How does a small helical protein grip a surface that mixes greasy side chains with polar and charged ones? It has to cover the first kind without burying the second unpartnered. Our target is a STAS/SEC14 domain-containing protein from Hymenobacter, and our binder is a 66-residue minibinder. Every structure and binding effect here comes from computation, not measurement.

Target: MPAFHHYYSNPLGSISYDLLGFVCLTWTDAAIEPDLMQSLYAHTLQALKHYDTCRLLTDQRRRPLPEHEQGWIVEQWIPAALAQCIHSHCAILESPDAGSWLAARAVSTGSTGPLHFAYFQQEEDARQWLYQA

Starting binder, our first lead: SSLLDKYFYFFVAFFGFNPKLVKKAIKKVKKRRGLENFDLNDEKLVKEVFKEVAKEVIKEIKKALQ

Predicted structure:
Amino acid sequence: MPAFHHYYSNPLGSISYDLLGFVCLTWTDAAIEPDLMQSLYAHTLQALKHYDTCRLLTDQRRRPLPEHEQGWIVEQWIPAALAQCIHSHCAILESPDAGSWLAARAVSTGSTGPLHFAYFQQEEDARQWLYQA
Amino acid sequence: SSLLDKYFYFFVAFFGFNPKLVKKAIKKVKKRRGLENFDLNDEKLVKEVFKEVAKEVIKEIKKALQ
Repeated sequence: MPAFHHYYSNPLGSISYDLLGFVCLTWTDAAIEPDLMQSLYAHTLQALKHYDTCRLLTDQRRRPLPEHEQGWIVEQWIPAALAQCIHSHCAILESPDAGSWLAARAVSTGSTGPLHFAYFQQEEDARQWLYQA
Repeated sequence: SSLLDKYFYFFVAFFGFNPKLVKKAIKKVKKRRGLENFDLNDEKLVKEVFKEVAKEVIKEIKKALQ
């Protein structure tokens, strides 16, 4: 039996639930399509609600660099996430070579009150950080 | 934590923007709009600031790629 449940996928990425209690968003290297990106982020929030968690692993090791931002994130997505997740831990998994713009400037951890994030290059380290949360 | 701080969190954690670039963009946008002392919990203003922040971060990323 797999140790996770598949929740959603499209060409940009997939969302699963790890039975240790966190949602996993895994990006592909497909070119960003705005409607698909909105759907992926909307389903991430739905998965967090469905599995009653605000712990997330975001695997963006293959993710291409963003070229456009949509006002939808600011106007709709973030307000919904704030209403749903008062406490959160998000582990961000980066490749050292994934468009060096992020890796060269990455911060290892950060927080704002009950909201925590941490960057990792190794999946095992990201998972351990989430388990300890 | 102010509402501005919470928007910062989601930008970094879920949308994968470099925290140092986002902080720099916030400072630039606040200065450009004359908002050094605005209410950090004012939802309308925070949203307006972060729409501009997103544009500034993408601009910096595109510049770095060239």

Q: Binder Tyr9, hydrogen-bonded to target Ser88 and the His116 backbone, goes to Met. Phe10, against target Trp77, Ile78, Ala81 and Leu82, goes to Ile. How would this design fare?

A: Likely worse than the current lead. Met9 loses both hydrogen bonds, and Ile10 misses target Ala81. Either loss could matter.

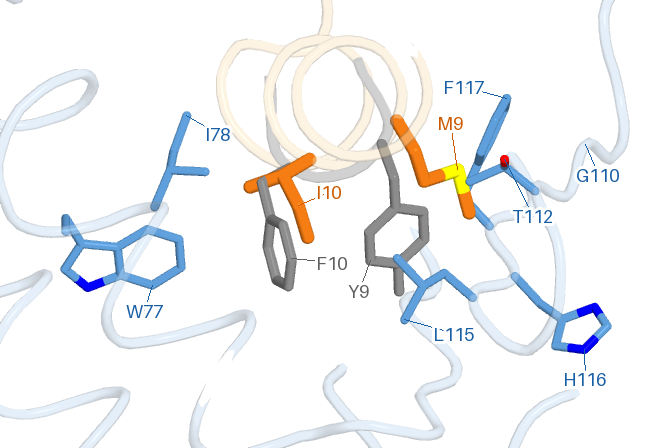
Tyr9 to Met and Phe10 to Ile near target Trp77 and Phe117, with old side chains gray, new ones orange and target residues blue. In every panel, a dashed line is a polar contact in that particular model; the discussion ignores those that don't recur across predictions.

Q: Binder Phe15 lies against target Tyr41, Ile73, Trp77 and Ile78. Does Phe15 to Asn diminish binding?

A: Yes, sharply, the prediction says. The binder shifts, and Asn15 only grazes the target. In this setting, a small amide apparently cannot replace a ring among hydrophobic neighbors.

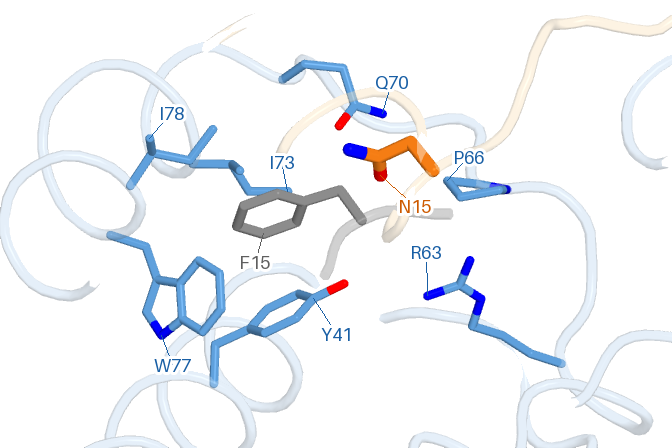
Phe15 to Asn near target Tyr41, Ile73 and Trp77.

Q: Binder Ser1, touching target Thr112, goes to Thr; Lys47, salt-bridged to target Glu75, to Asp; and Phe50, on target Val74, to Trp. Does this design bind more tightly?

A: No, predicted binding is far weaker. The binder moves, with Asp47 and Trp50 meeting target Arg105 and Thr1 left free. Reversing a charge opposite Glu75 is one plausible cause.

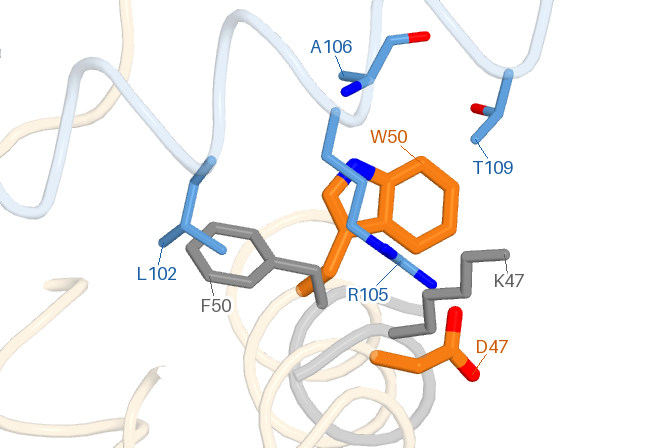
Phe50 to Trp and Lys47 to Asp near target Leu102 and Arg105, with the old binder overlaid on the new pose.

Q: Binder Tyr9 also rests on target Thr112, Leu115 and Phe117. Is binding enhanced by Tyr9 to Ile alone?

A: No, it is computed to be essentially unaltered. Ile9 keeps those neighbors without the hydrogen bonds, which therefore seem dispensable. That casts some suspicion on the earlier Phe10 to Ile.

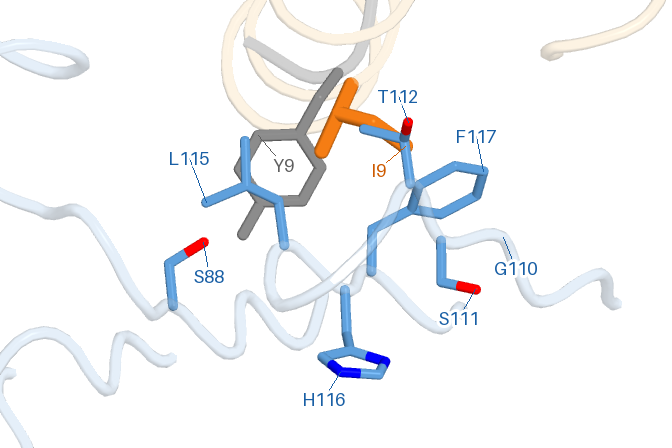
Tyr9 to Ile beside target Ser88, Leu115 and Phe117.

Q: Binder Asp5, grazing target Thr112, goes to Ser; Val12, on target Phe117 and Tyr119, to Phe; and Leu65, on the target's own Leu65, to Ala. Does this design retain less affinity?

A: Yes, much less is predicted. The binder sits differently, and none of the new residues holds a contact. Phe12 may be too bulky, though it is not tested alone.

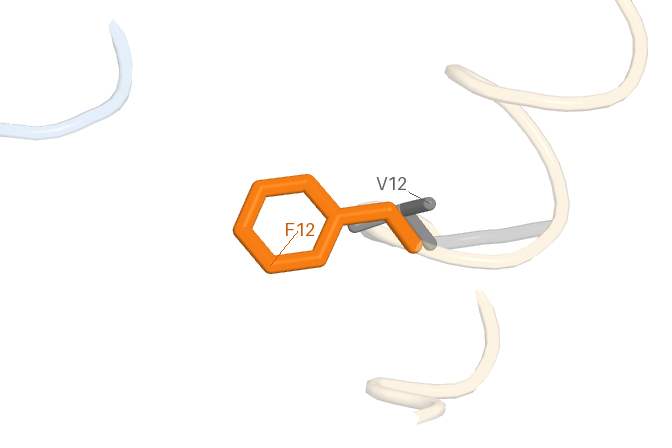
Val12 to Phe, with the old binder overlaid on the new pose and no target residue near enough to draw.

Q: Binder Lys6, on target Leu82 and Leu115, goes to Arg; Ala13, on target Cys90, to Ser; and Ile61, on target Leu65 and Trp101, to Val. Does the fit improve?

A: No, modelled binding worsens greatly. The binder slides, Arg6 loses target Leu115 and Val61 loses target Leu65. A new backbone hydrogen bond from Ser13 to target Thr58 apparently does not compensate.

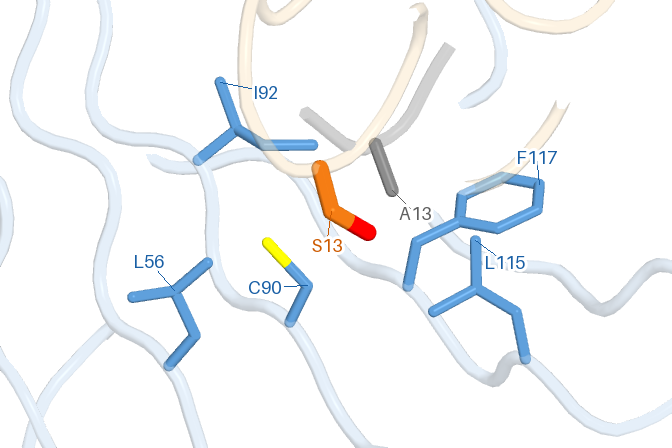
Ala13 to Ser near target Leu56, Cys90 and Phe117.

Q: Binder Tyr7, on target Val74, Ile78 and Leu82, goes to Phe; Tyr9, on target Leu115 and Phe117, to Asn; and Asn18, brushing target Trp101, to Phe. How would this compare with the current lead?

A: Likely far worse. No reliable placement emerges, so contacts cannot explain the result.

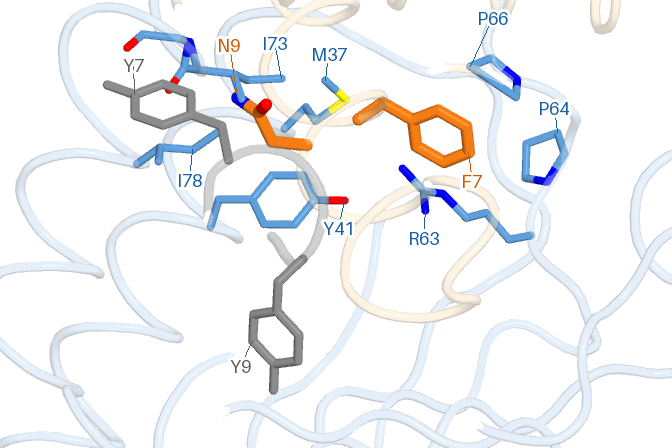
Tyr9 to Asn and Tyr7 to Phe, overlaid on the earlier pose, with target Tyr41, Val74 and Ile78.

Q: Binder Phe10, on target Trp77 and Leu82, goes to Met; Phe14, on target Leu48, Leu56 and Trp77, to Ile; and Glu43, without lasting contacts, to Ser. Is binding diminished?

A: Yes, heavily, by prediction. The binder shifts, Met10 and Ser43 hold nothing, and Ile14 only skims target Gln60 and Arg63. Removing two rings together may cost too much packing.

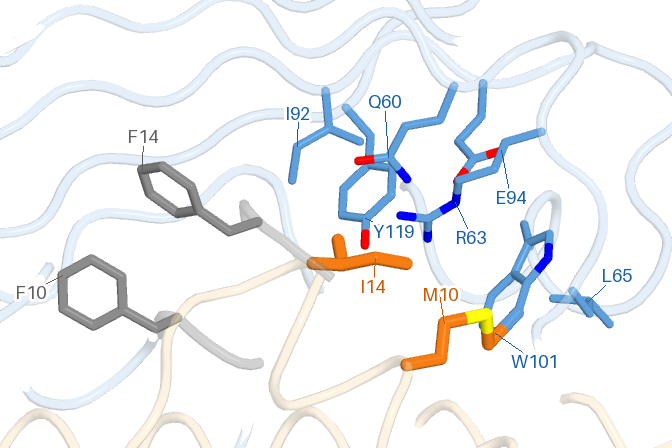
Phe14 to Ile and Phe10 to Met, with target Gln60, Arg63 and Leu65.

Q: Binder Phe17, on target Pro66, goes to Tyr, and Lys47, paired with target Glu75, to Gln. Is the grip tighter?

A: No, it is predicted to be far weaker, with no dependable binding arrangement. Gln cannot form a salt bridge, but the added hydroxyl could also be responsible.

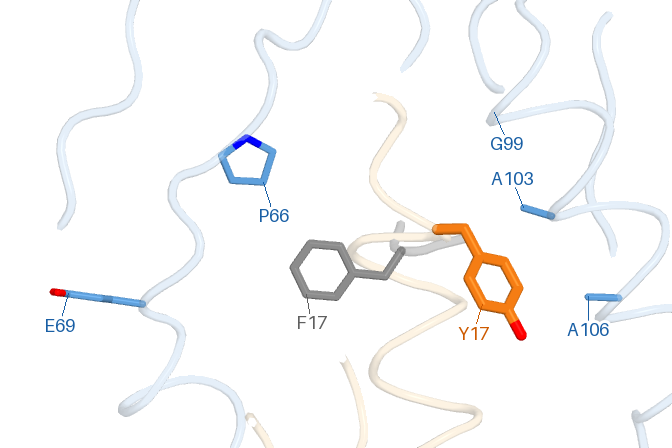
Phe17 to Tyr near target Pro66 and Glu69.

Q: Binder Phe17 touches only target Pro66. Does Phe17 to Trp enhance binding?

A: No, predicted binding is about the same. Trp17 keeps Pro66 and adds target Gln70, while a few contacts elsewhere lapse. This loop position seems to have room for a larger ring.

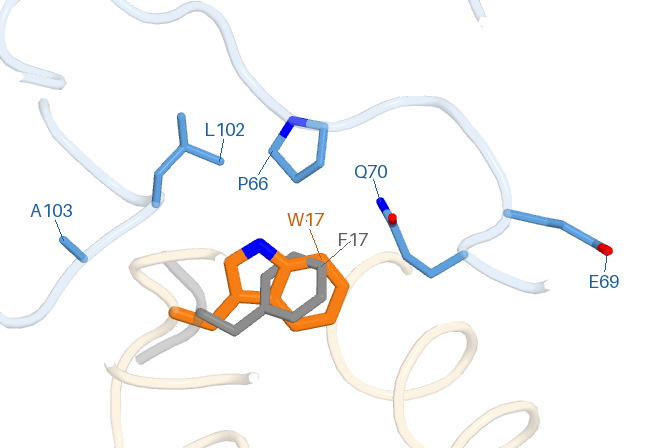
Phe17 to Trp beside target Pro66 and Gln70.

Q: Binder Phe11, on target Val74 and Ile78, and Phe15, on target Tyr41, Ile73, Trp77 and Ile78, both go to Tyr. Is less affinity retained?

A: Yes, far less is expected. The binder shifts, Tyr11 hydrogen-bonds to target Gln70 and Tyr15 to the target's Glu67 backbone, and both leave Ile78. The hydroxyls may draw the rings away from the hydrophobic patch.

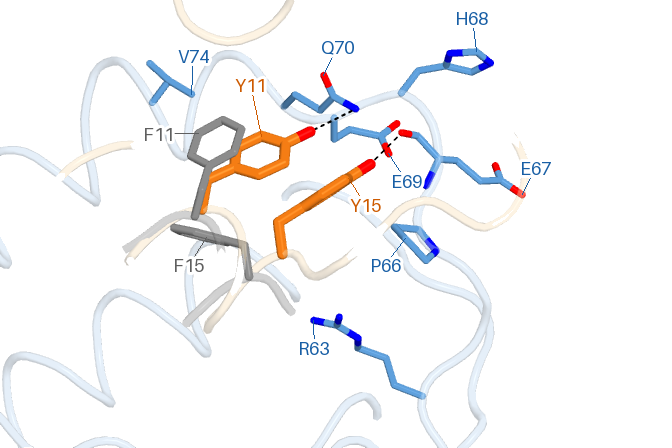
Phe15 to Tyr and Phe11 to Tyr near target Glu67, Gln70 and Val74.

Q: Binder Phe14 meets target Leu48, Leu56 and Trp77, and its backbone hydrogen-bonds to target Tyr41. Does Phe14 to Ile alone improve complementarity?

A: Yes, computed binding improves, and this becomes the current lead. Ile14 keeps the hydrogen bond and nestles against Tyr41 and Trp77, while the binder's Gly16 backbone bonds to target Gln60. The smaller side chain may let the helix settle better, so its earlier setback probably depended on the accompanying changes.

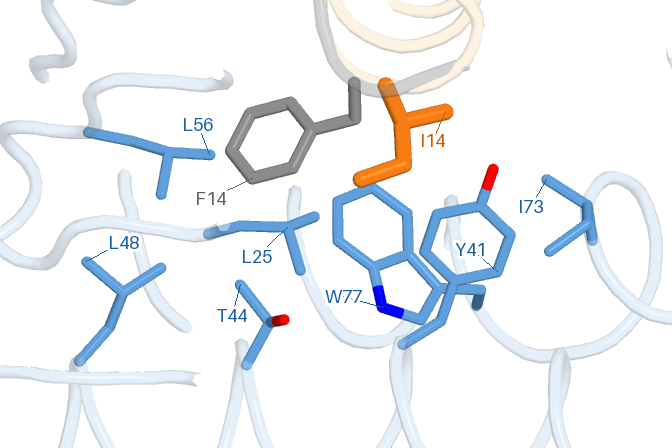
Phe14 to Ile among target Tyr41, Leu56 and Trp77.

Q: Binder Tyr9, hydrogen-bonded to target Ser88, Cys90 and His116, goes to Asp; Phe10, among target Trp77, Ile78, Ala81, Leu82 and Leu115, to Trp; and Lys20, on target Val107, to Glu. How would this fare?

A: Likely better than the current lead, so all three carry forward. Trp10 keeps those neighbors and reaches target Ser88, Asp9 hydrogen-bonds to target Ser111, and Glu20 makes no lasting contact. Fuller packing by Trp is plausible, but the credit cannot be divided.

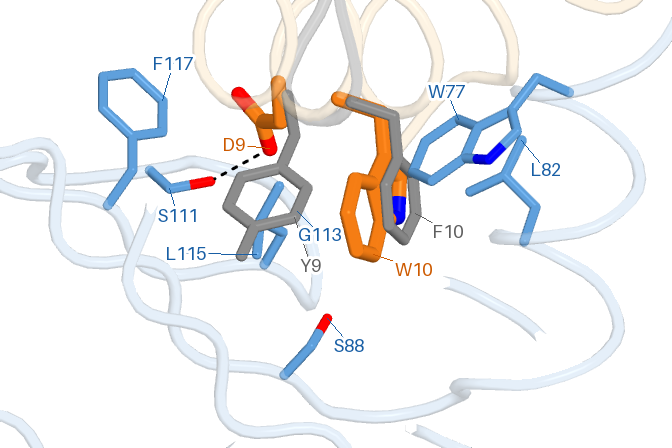
Phe10 to Trp and Tyr9 to Asp near target Trp77, Ser88 and Ser111.

Q: Binder Asn18 only brushes the target's stretch from Ser100 to Ala103. Does Asn18 to Pro diminish binding?

A: No, predicted binding holds about level, and the current lead stays. Pro18 just grazes target Tyr119, so there seems little contact to gain or lose.

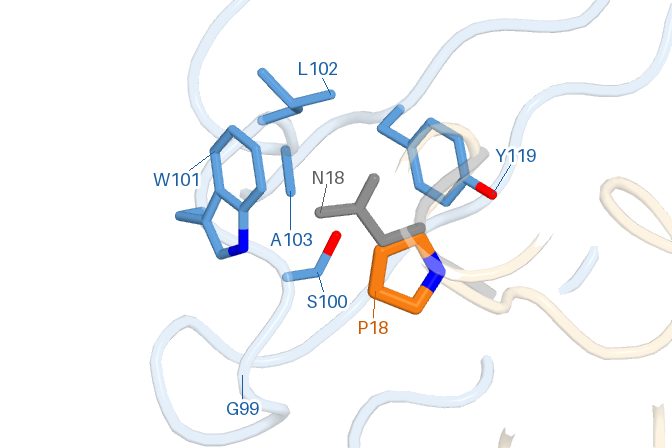
Asn18 to Pro near target Trp101 and Tyr119.

Q: Binder Phe15 now rests only on target Gln70 and Ile73, with a backbone bond to target Arg63. Do Phe15 to Asn and Asn18 to Pro, at that lightly touching loop position, together bind more tightly?

A: Yes, tighter binding is predicted, and both join the current lead. Asn15 hydrogen-bonds to Gln70, and the binder's Ile14 backbone gains bonds to target Gln60 and Arg63. Pro18 alone was neutral, which points to Asn15 or the pairing. Asn probably suits now because the ring had already left most of its hydrophobic neighbors.

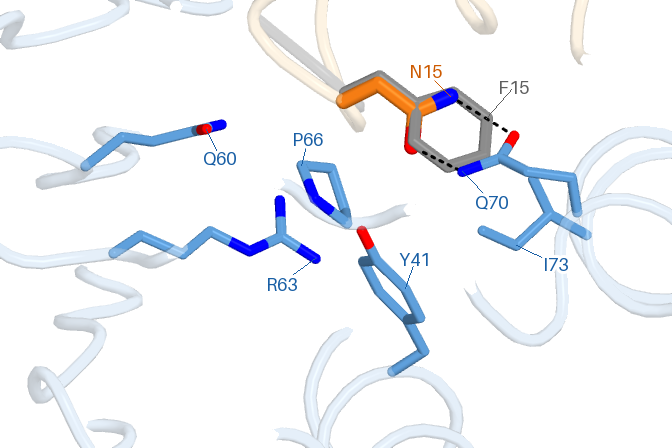
Phe15 to Asn near target Gln60, Arg63 and Gln70.

Q: Binder Val12, on target Phe117 and Tyr119, goes to Leu, and Lys47, salt-bridged to target Glu75, to Glu. Is binding enhanced?

A: No, it is predicted to fall steeply. Glu47 loses contact, Leu12 keeps only Phe117, and binder Ile14 loses its bonds to target Tyr41 and Gln60. Charge repulsion, crowding or both could be responsible.

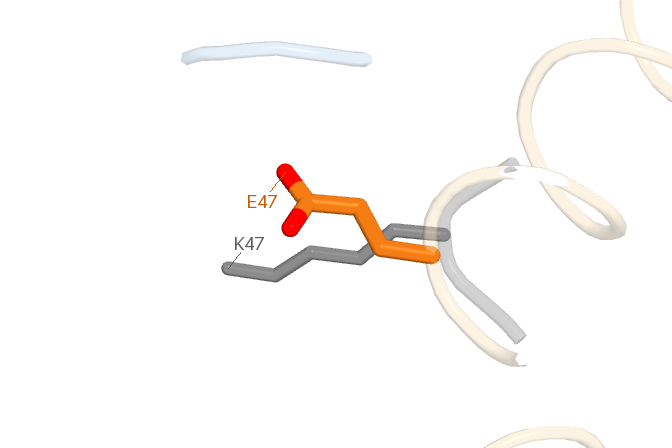
Lys47 to Glu, with the old binder overlaid on the new pose and no target residue within drawing range.

Q: Binder Tyr7, on target Ile78, Pro79 and Leu82, goes to Phe, and Phe11, on target Val74 and Ile78, to Ala. Does this design retain less affinity?

A: Yes, far less in the model. Phe7 keeps its neighbors and adds Val74, but Ala11 scarcely reaches Ile78. The missing ring at 11 is the likelier cause.

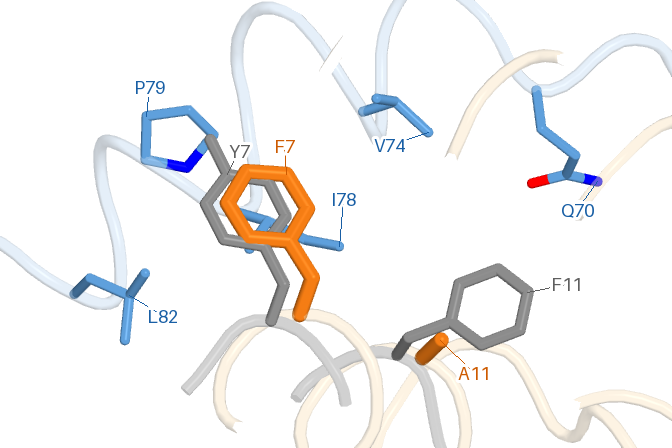
Tyr7 to Phe and Phe11 to Ala beside target Val74, Ile78 and Leu82.

Q: Binder Ala13, against target Cys90 and Phe117, goes to Asp, and Ile61, on target Leu65 and Trp101, to Asn. Does complementarity improve?

A: No, predicted binding worsens greatly, and no trustworthy placement is found. Both changes put polar groups against nonpolar surface, a likely penalty.

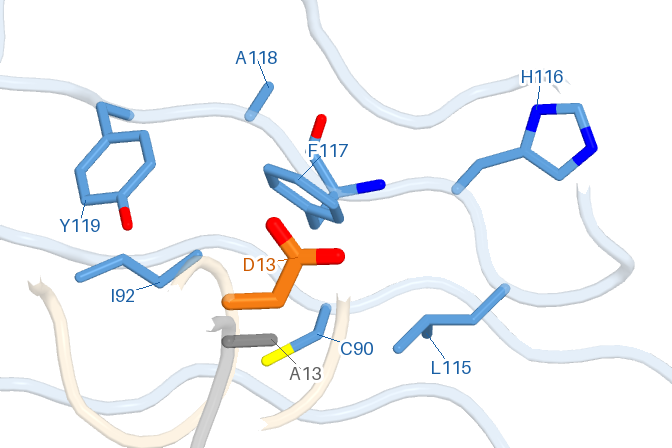
Ala13 to Asp, overlaid on the earlier pose, near target Cys90, Ile92 and Phe117.

The best design, predicted to bind far better than the start, carries Tyr9 to Asp, Phe10 to Trp, Phe14 to Ile, Phe15 to Asn, Asn18 to Pro and Lys20 to Glu.

Its sequence: SSLLDKYFDWFVAINGFPPELVKKAIKKVKKRRGLENFDLNDEKLVKEVFKEVAKEVIKEIKKALQ

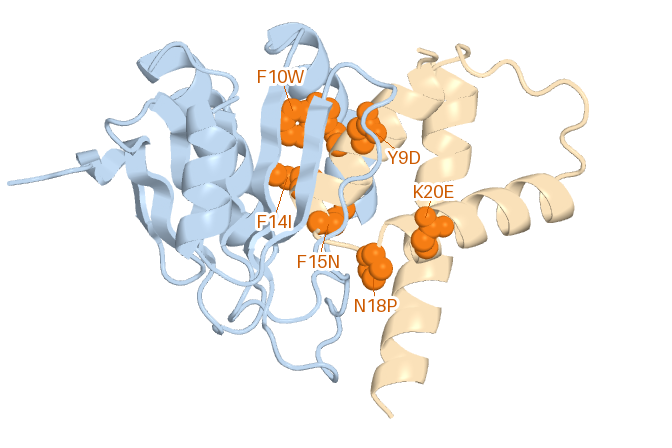
The final complex, with the target pale blue, the binder pale orange and changed side chains as orange spheres.

So what does this target want? The predictions favor hydrophobic cover from the binder's first helix: Trp or Phe at 10 and Phe at 11 over the target's Val74 to Leu82 stretch, Ile at 14 against target Tyr41 and Trp77, and small Val12 and Ala13 against target Phe117. They favor Lys47 and Lys51 facing target Glu75, and Ile61 on target Leu65 and Trp101. Binder positions 9, 17 and 18 allow some variety, while Asn15 is favored only in the remodelled interface, where it meets target Gln70.

The predictions disfavor designs that remove the charge at binder position 47, lose the ring at 10 or 11, enlarge 12, or make 13 or 61 polar, though each of these comes bundled with other changes.